Substitutions in a nanobody designed against acylphosphatase

The target is an acylphosphatase from Pseudomonadota, a small enzyme that hydrolyzes acyl phosphates.

Target sequence: MNTSPAVRRLLVSGLVQGVGYRHATTVVAARLAVHGWVRNLADGRVEVAVWGEAEAVARLIAWTRQGPPAGRVDGVLVEEGPAAWSGAATGFVQRPTAAGPEAL

Starting nanobody sequence: EVQLVESGGGVVQPGGSLRLSCVASRIIVRLHTMAWYRQTPGNQRDWLATIARDGDTKYADSVKGRFTVSRDNAKNTVYLQMNSLRPEDTALYYCRDLNTNYWGQGTLVTVSS

Modelled complex:
Amino acid sequence: MNTSPAVRRLLVSGLVQGVGYRHATTVVAARLAVHGWVRNLADGRVEVAVWGEAEAVARLIAWTRQGPPAGRVDGVLVEEGPAAWSGAATGFVQRPTAAGPEAL
Amino acid sequence: EVQLVESGGGVVQPGGSLRLSCVASRIIVRLHTMAWYRQTPGNQRDWLATIARDGDTKYADSVKGRFTVSRDNAKNTVYLQMNSLRPEDTALYYCRDLNTNYWGQGTLVTVSS
């Protein structure tokens, strides 16, 4: 229904590092044909940038609230991402661990 | 909106101890992932410790073995026990709710002779 891409930044808290979260996110993102990246943050959170068709992005967000079975998601903060992300790269990749979240 | 109020900062000698408190309102600390950071002038805030909903803890290498994060769910409070303090631990210390990304106001710790 939406012809404009959805662009979101997610901050995932809980027991979400060392549990296969990032890999699982890339698998789900590929199945949904959404673009972006996932990385660990030094503080124990996982950061996701995602853009694509709005329903596909919503499905990815719903999956991130559940996460892989080895983990335990305490919360997902969902924020609008900058529109410029949607014109950048295609595909969905893991990025190196960062000290803090991407500035928006 | 979330409010986090840190207290317990002060001046201590090297080798001393302090316990910082972070009292939360408008969230239930038991249900959130909470963290401590510190900041020196001219630098970004450095992560120190995290306590997850299920009680699991993580620590930055620089404080592991000296600092302990804990919480008292009945008081809706997160603590940072700081032992074996060093002059380089001098900083403004912040509590953060990682579920909402909100910060406290900070409490100053000075470690000097």

The site comprises the target's strand residues Leu11, Ser13, Gly44, Arg45, Asp74, Gly75 and Leu77 and its loop residues Gly14, Leu15, Ala42, Asp43, Arg72 and Val73. Numbering is sequential along each chain, with no antibody scheme. Every structure here, and every gain, loss or tie, is computed rather than measured. Substitutions are always in the binder, and each mutant is made from, and compared with, the best design so far.

1. Thr50Asp changes a CDR2 residue that hydrogen-bonds to the backbone of target Asp43. Basically, it pushes predicted binding far downward, and it is dropped. The mutant has no reliable placement on the target. A likely reason is repulsion between the new carboxylate and that of Asp43.

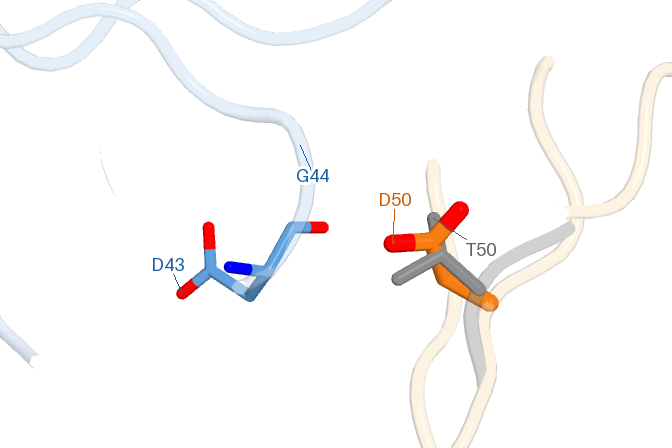
Thr50Asp overlaid on the earlier design's pose near target Asp43 and Gly44, with the old side chain gray, the new one orange and target residues blue. Here and below, any dashes link polar atoms that lie close in one sampled model; the description keeps to bonds found in a majority of the models.

2. Thr50Ser removes a methyl group from the same hydrogen-bonding residue. Introduced into this binder, it is roughly neutral for predicted binding, so Thr50 stays. Serine keeps the bond to the target's Asp43 backbone, suggesting that the hydroxyl matters more than the methyl. Elsewhere, binder Asp54 settles against target Arg72, while hydrogen bonds to target Asp74 and Gln17 are lost.

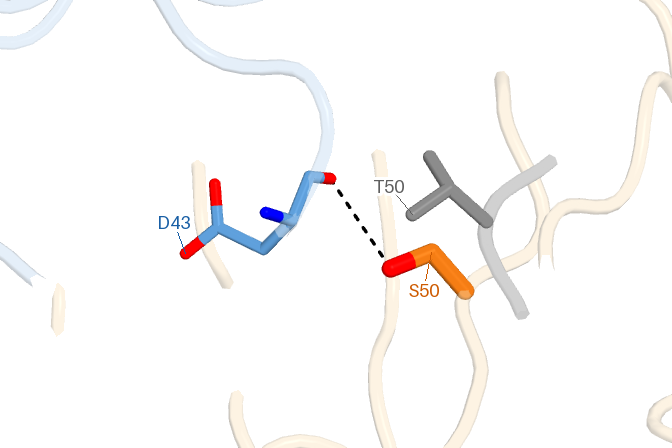
Thr50Ser beside target Asp43.

3. Lys58Tyr and Asn99Asp replace a CDR2 lysine bonded to target Gln17 and a CDR3 asparagine bonded to target Ser13 and the Asp74 backbone. It seems that the pair is unfavorable to modelled binding, and it is discarded. The nanobody sits differently, with Tyr58 against target Ala42, Thr97, Ala98 and Ala99, and Asp99 making no lasting contact. Aspartate lacks asparagine's hydrogen-bond donor and may be repelled by Asp74, though neither substitution is tested alone.

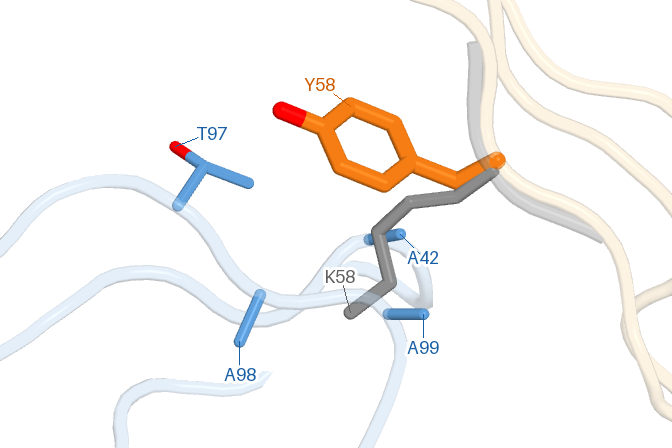
Lys58Tyr with target Ala42, Thr97, Ala98 and Ala99, the earlier binder overlaid on the mutant's pose.

4. Thr50Pro and Asn99Pro alter the binder's links to target Asp43 and to Ser13 and Asp74, respectively. Relative to the best design so far, the pair is predicted to strongly disfavor complex formation and is set aside. No dependable pose emerges. Proline cannot donate hydrogen bonds and constrains the backbone, which could hurt at either position.

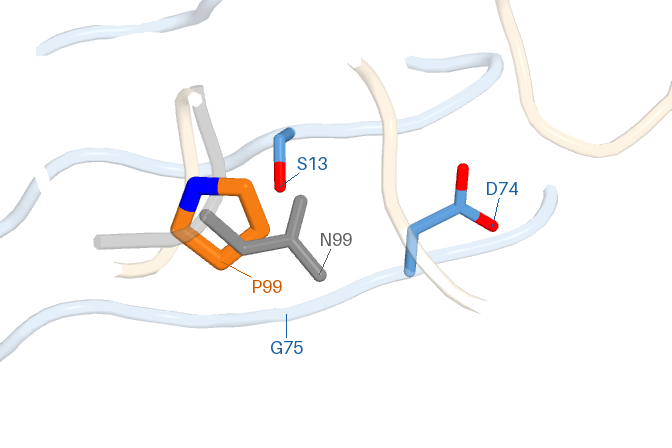
Asn99Pro overlaid on the earlier design's pose, near target Ser13, Asp74 and Gly75.

5. Thr50Ala comes with Asn101Ala, at a CDR3 residue that hydrogen-bonds to target Arg45 and rests on Leu77. Of the two designs, the better predicted binder is by far the existing one, which is retained. The mutant cannot be placed with confidence. Both alanines remove hydrogen-bonding groups, a plausible cause that cannot be assigned to just one.

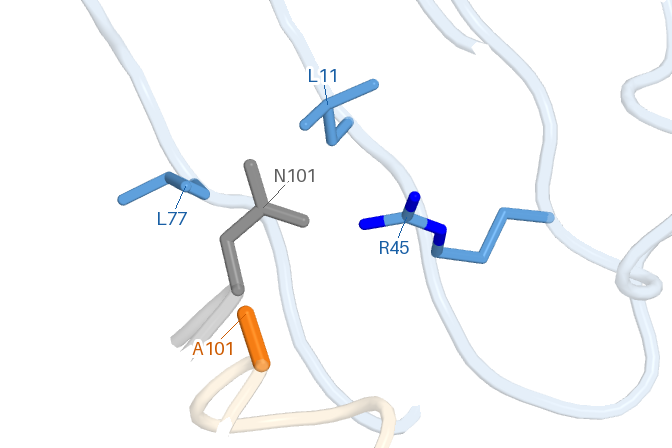
Asn101Ala with target Leu11, Arg45 and Leu77.

6. Thr50Ala, Asp54Phe and Asn101Phe change the same two positions plus a CDR2 aspartate that only grazes target Leu15 and Arg72. The combination pushes computed binding sharply downward and is not kept. Its pose is uncertain. Phenylalanine might suit target Leu77, but added hydrophobic surface apparently does not make up for the missing polar groups.

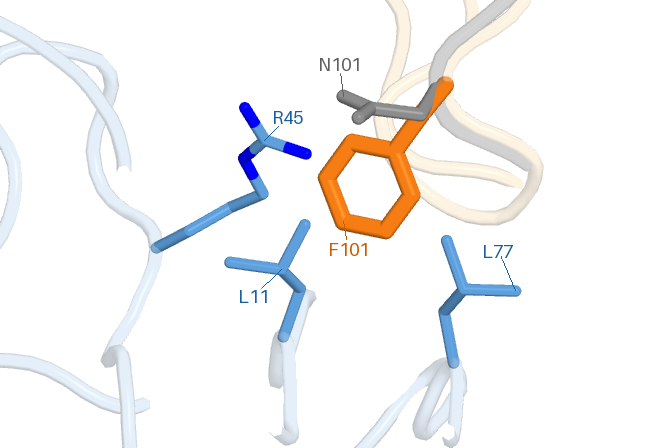
Asn101Phe overlaid on the earlier design's pose, near target Leu11, Arg45 and Leu77.

7. Thr33Lys replaces a CDR1 residue hydrogen-bonded to target Asp74 and the Gly14 backbone, while Asp56Leu replaces a CDR2 residue that brushes target Leu15. Introduced together, they are a major setback for predicted binding and are dropped. No trustworthy complex forms in the model. Although lysine complements Asp74 in charge, it may be too long for a spot so near the target's backbone.

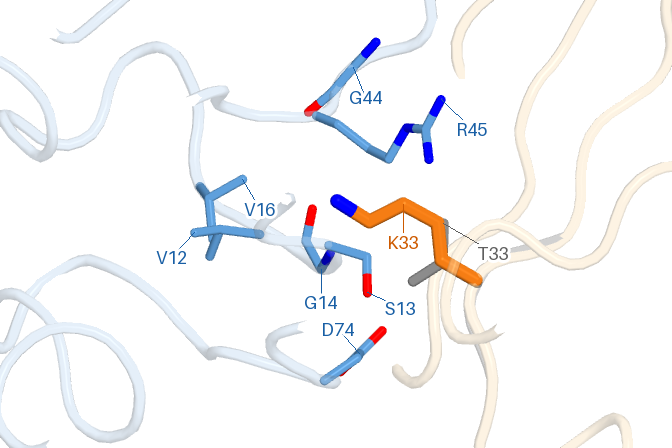
Thr33Lys overlaid on the earlier design's pose, among target Val12, Ser13, Gly14, Val16, Gly44, Arg45 and Asp74.

8. Thr50Asn and Asp56Arg are joined by Leu98Phe in CDR3, where leucine lies against target Asp43 and Arg45 and bonds to Arg45 through its backbone. The set seems highly unfavorable to predicted binding and is left behind. The mutant finds no clear pose. A rigid ring may fit poorly in leucine's place, but the other substitutions could equally be responsible.

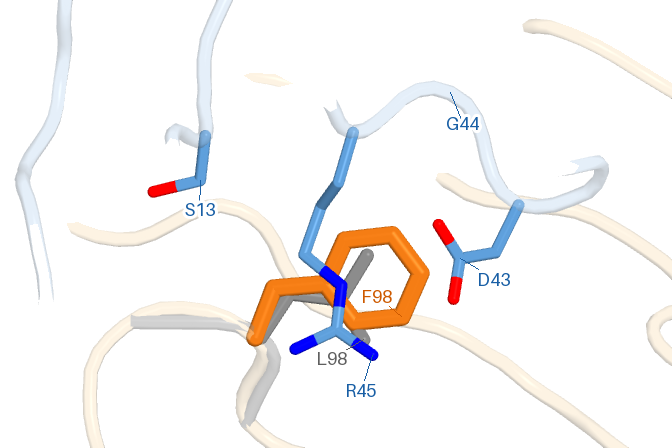
Leu98Phe overlaid on the earlier design's pose, near target Ser13, Asp43, Gly44 and Arg45.

9. His32Trp, Thr50Tyr and Arg53His change a CDR1 residue at the fringe of target Asp74, the partner of the Asp43 backbone, and a CDR2 arginine that lies against Asp74 and bonds to it through its own backbone. Relative to the best design so far, they are expected to disfavor complex formation greatly, and none is kept. With no reliable pose, the cause is unclear. Crowding by tryptophan and loss of positive charge beside Asp74 are both candidates.

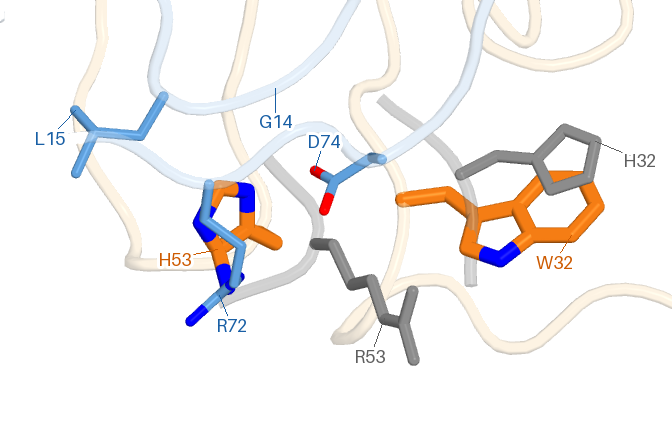
Arg53His and His32Trp with target Gly14, Leu15, Arg72 and Asp74.

10. Asp54Tyr and Asp56Tyr alter light contacts around target Leu15 and Arg72, and Leu98Gln alters the packing on Asp43 and Arg45. Of the two designs, the unchanged one is predicted to bind much better and remains in place. The mutant's position is unresolved. Glutamine may pack less well than leucine, or the tyrosines may overfill the edge of the site.

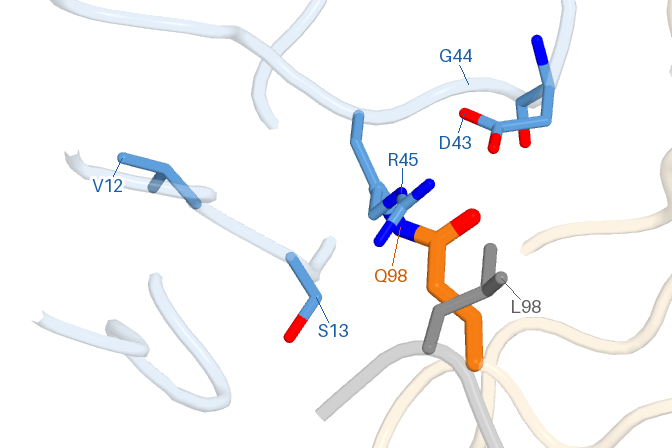
Leu98Gln with target Val12, Ser13, Asp43, Gly44 and Arg45.

11. His32Arg, Ala52Ser and Leu98Thr change a residue skimming target Asp74, a CDR2 residue skimming Gly14 and Asp74, and the leucine on Asp43 and Arg45. Basically, they drive predicted binding steeply downward and are discarded. No convincing pose results. Every mutant replacing Leu98 has fared badly, which suggests that its shape matters, although other substitutions always accompany it.

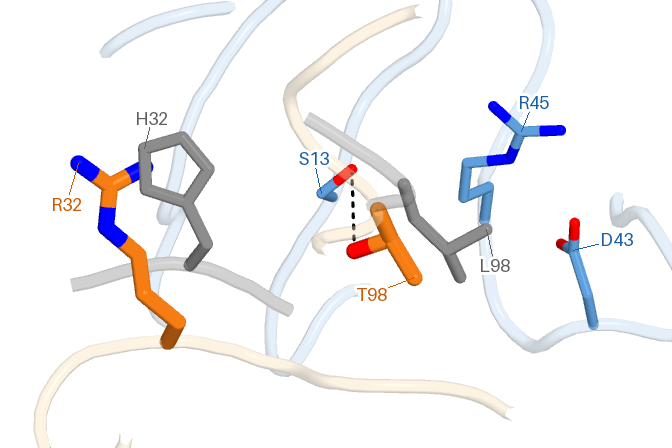
Leu98Thr and His32Arg with target Ser13, Asp43 and Arg45.

12. Thr50Tyr, Ala52Thr and Lys58Leu replace the hydrogen-bond partners of target Asp43 and Gln17 and the alanine near Gly14 and Asp74. Introduced into this binder, they are an improvement for predicted binding, and all are carried forward. Tyr50 lies against target Gly44 and Thr52 against Gly14, while Leu58 has no persistent contact. Binder Tyr37 now packs against target Asp43 and binder Arg96 forms a salt bridge with it, whereas Trp47 leaves target Ala42 and Leu98 leaves Asp43. Glycines expose their backbone, so larger side chains may fill space above them, though no single substitution can take the credit. Tyr50 also appears in mutant 9, so the accompanying changes evidently matter.

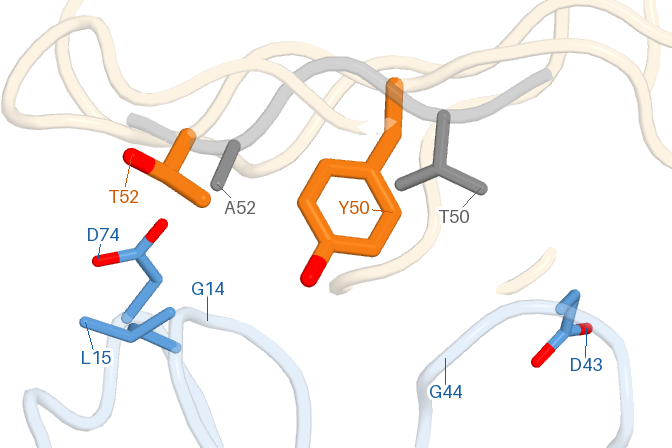
Thr50Tyr and Ala52Thr with target Gly14, Leu15, Asp43, Gly44 and Asp74.

13. Thr33Ser and Asn99Gln keep the polar groups of residues bonded to target Gly14 and Asp74 and to Ser13 and Asp74, respectively. It seems that the pair is very unfavorable to computed binding, and it is not adopted. The pose becomes unreliable. Since both changes are conservative, at least one position probably needs an exact side-chain shape or reach.

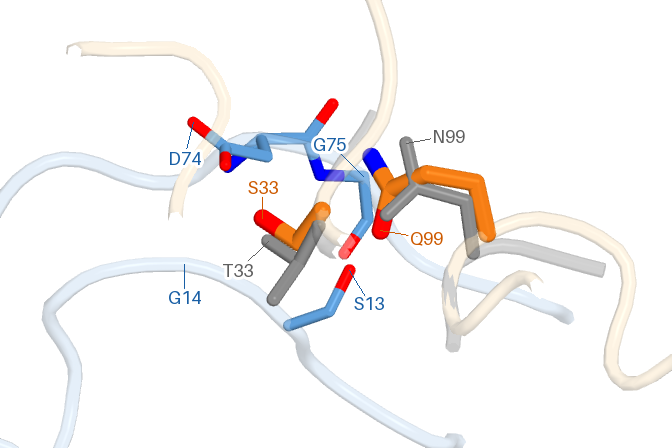
Asn99Gln and Thr33Ser overlaid on the earlier design's pose, near target Ser13, Gly14, Asp74 and Gly75.

14. Ile28Pro in CDR1 and Gly55Asp in CDR2 change residues with no stable contact to the target. Relative to the best design so far, the pair is predicted to favor complex formation, and both are kept. Neither new residue makes steady contact either, so contacts do not explain the gain. An effect on loop shape or stiffness is possible.

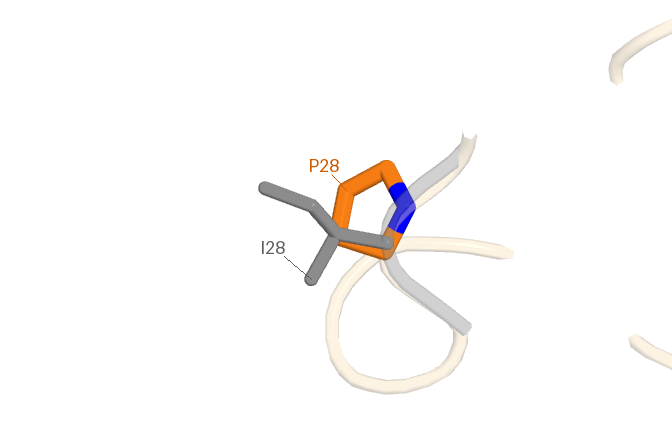
Ile28Pro, with no target residue near enough to be drawn.

15. Asn101Asp changes the residue bonded to target Arg45 and resting on Leu77. Of the two designs, the one with asparagine is by far the better predicted binder and is retained. The mutant has no credible pose, although a carboxylate might be expected to suit Arg45. The neutral amide may be needed as a donor, or a charge may be costly beside Leu77.

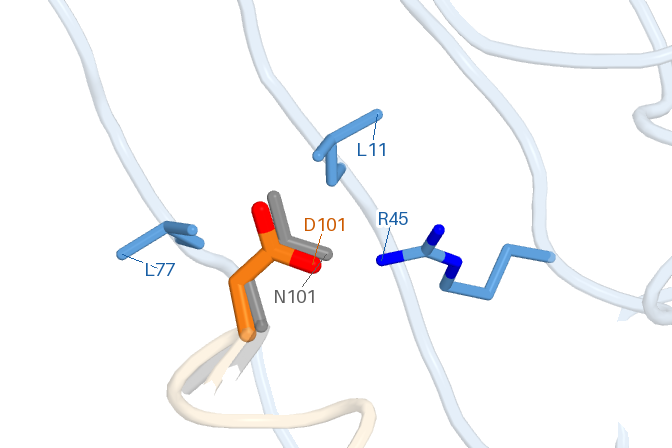
Asn101Asp overlaid on the earlier design's pose, near target Leu11, Arg45 and Leu77.

16. Asp54Tyr replaces an aspartate that by now forms a salt bridge with target Arg72, and Thr100Tyr replaces a CDR3 residue just touching Leu77. Together they push predicted binding far downward and are dropped. The binder's placement is uncertain. Loss of the charge pair or added bulk could account for this.

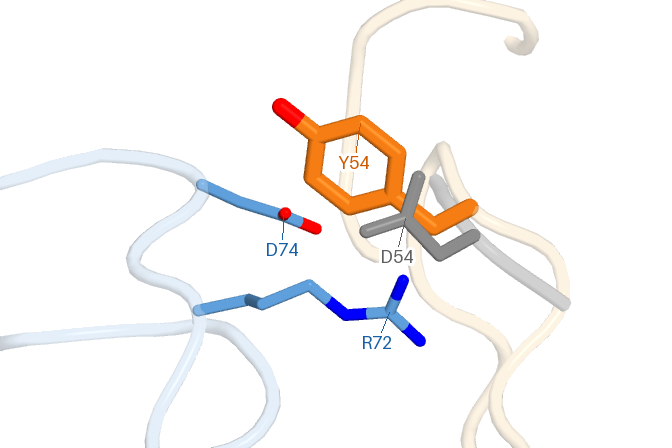
Asp54Tyr with target Arg72 and Asp74.

17. Tyr50His changes the ring that now lies against target Asp43 and Gly44. Introduced into this binder, it is an improvement for predicted binding and is kept. His50 still covers Gly44 and restores the hydrogen bond to the Asp43 backbone, while binder Trp47 regains target Ala42. Histidine appears to combine threonine's bonding with tyrosine's packing.

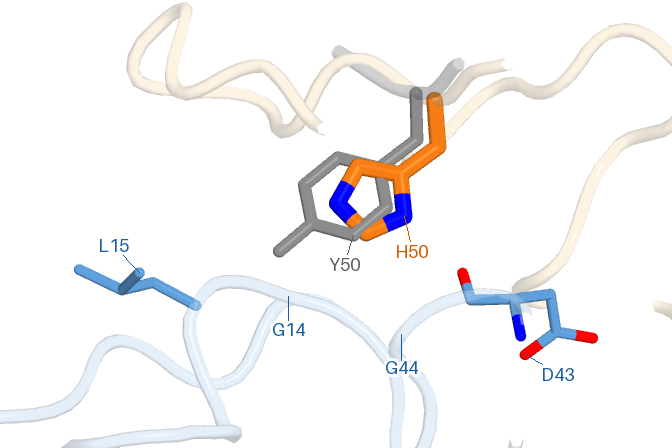
Tyr50His with target Gly14, Leu15, Asp43 and Gly44.

The best design overall is mutant 17, carrying Ile28Pro, Thr50His, Ala52Thr, Gly55Asp and Lys58Leu. It is predicted to bind far better than the starting nanobody, and its interface is modelled with confidence.

Final sequence: EVQLVESGGGVVQPGGSLRLSCVASRIPVRLHTMAWYRQTPGNQRDWLAHITRDDDTLYADSVKGRFTVSRDNAKNTVYLQMNSLRPEDTALYYCRDLNTNYWGQGTLVTVSS

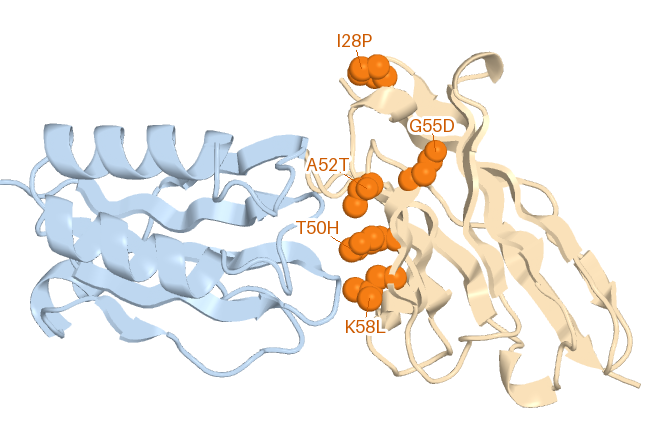
The final complex, with the target pale blue, the binder pale orange and side chains that differ from the start as orange spheres.

The predictions favor a binder that makes well-fitted hydrogen bonds to this target, several of them to its backbone. At the target's Asp43 and Gly44, they favor a ring that both bonds and packs, best supplied by His50, with framework Tyr37 and Trp47 alongside. Around target Ser13, Gly14 and Asp74, they favor the short polar side chains of Thr33, Thr52 and Asn99, with Arg53 lying against Asp74. Target Arg45 and Leu77 are served by hydrophobic Leu98 and the neutral amide of Asn101, and binder Asp56 rests on target Leu15. The binder's bond to target Gln17 appears dispensable.

The clearest things to avoid are aspartates at binder positions 50 and 101, each predicted to be very damaging alone. With less certainty, because the changes come in combinations, the predictions also discourage replacing Thr33, Leu98 or Asn99 and putting aromatic rings at position 54.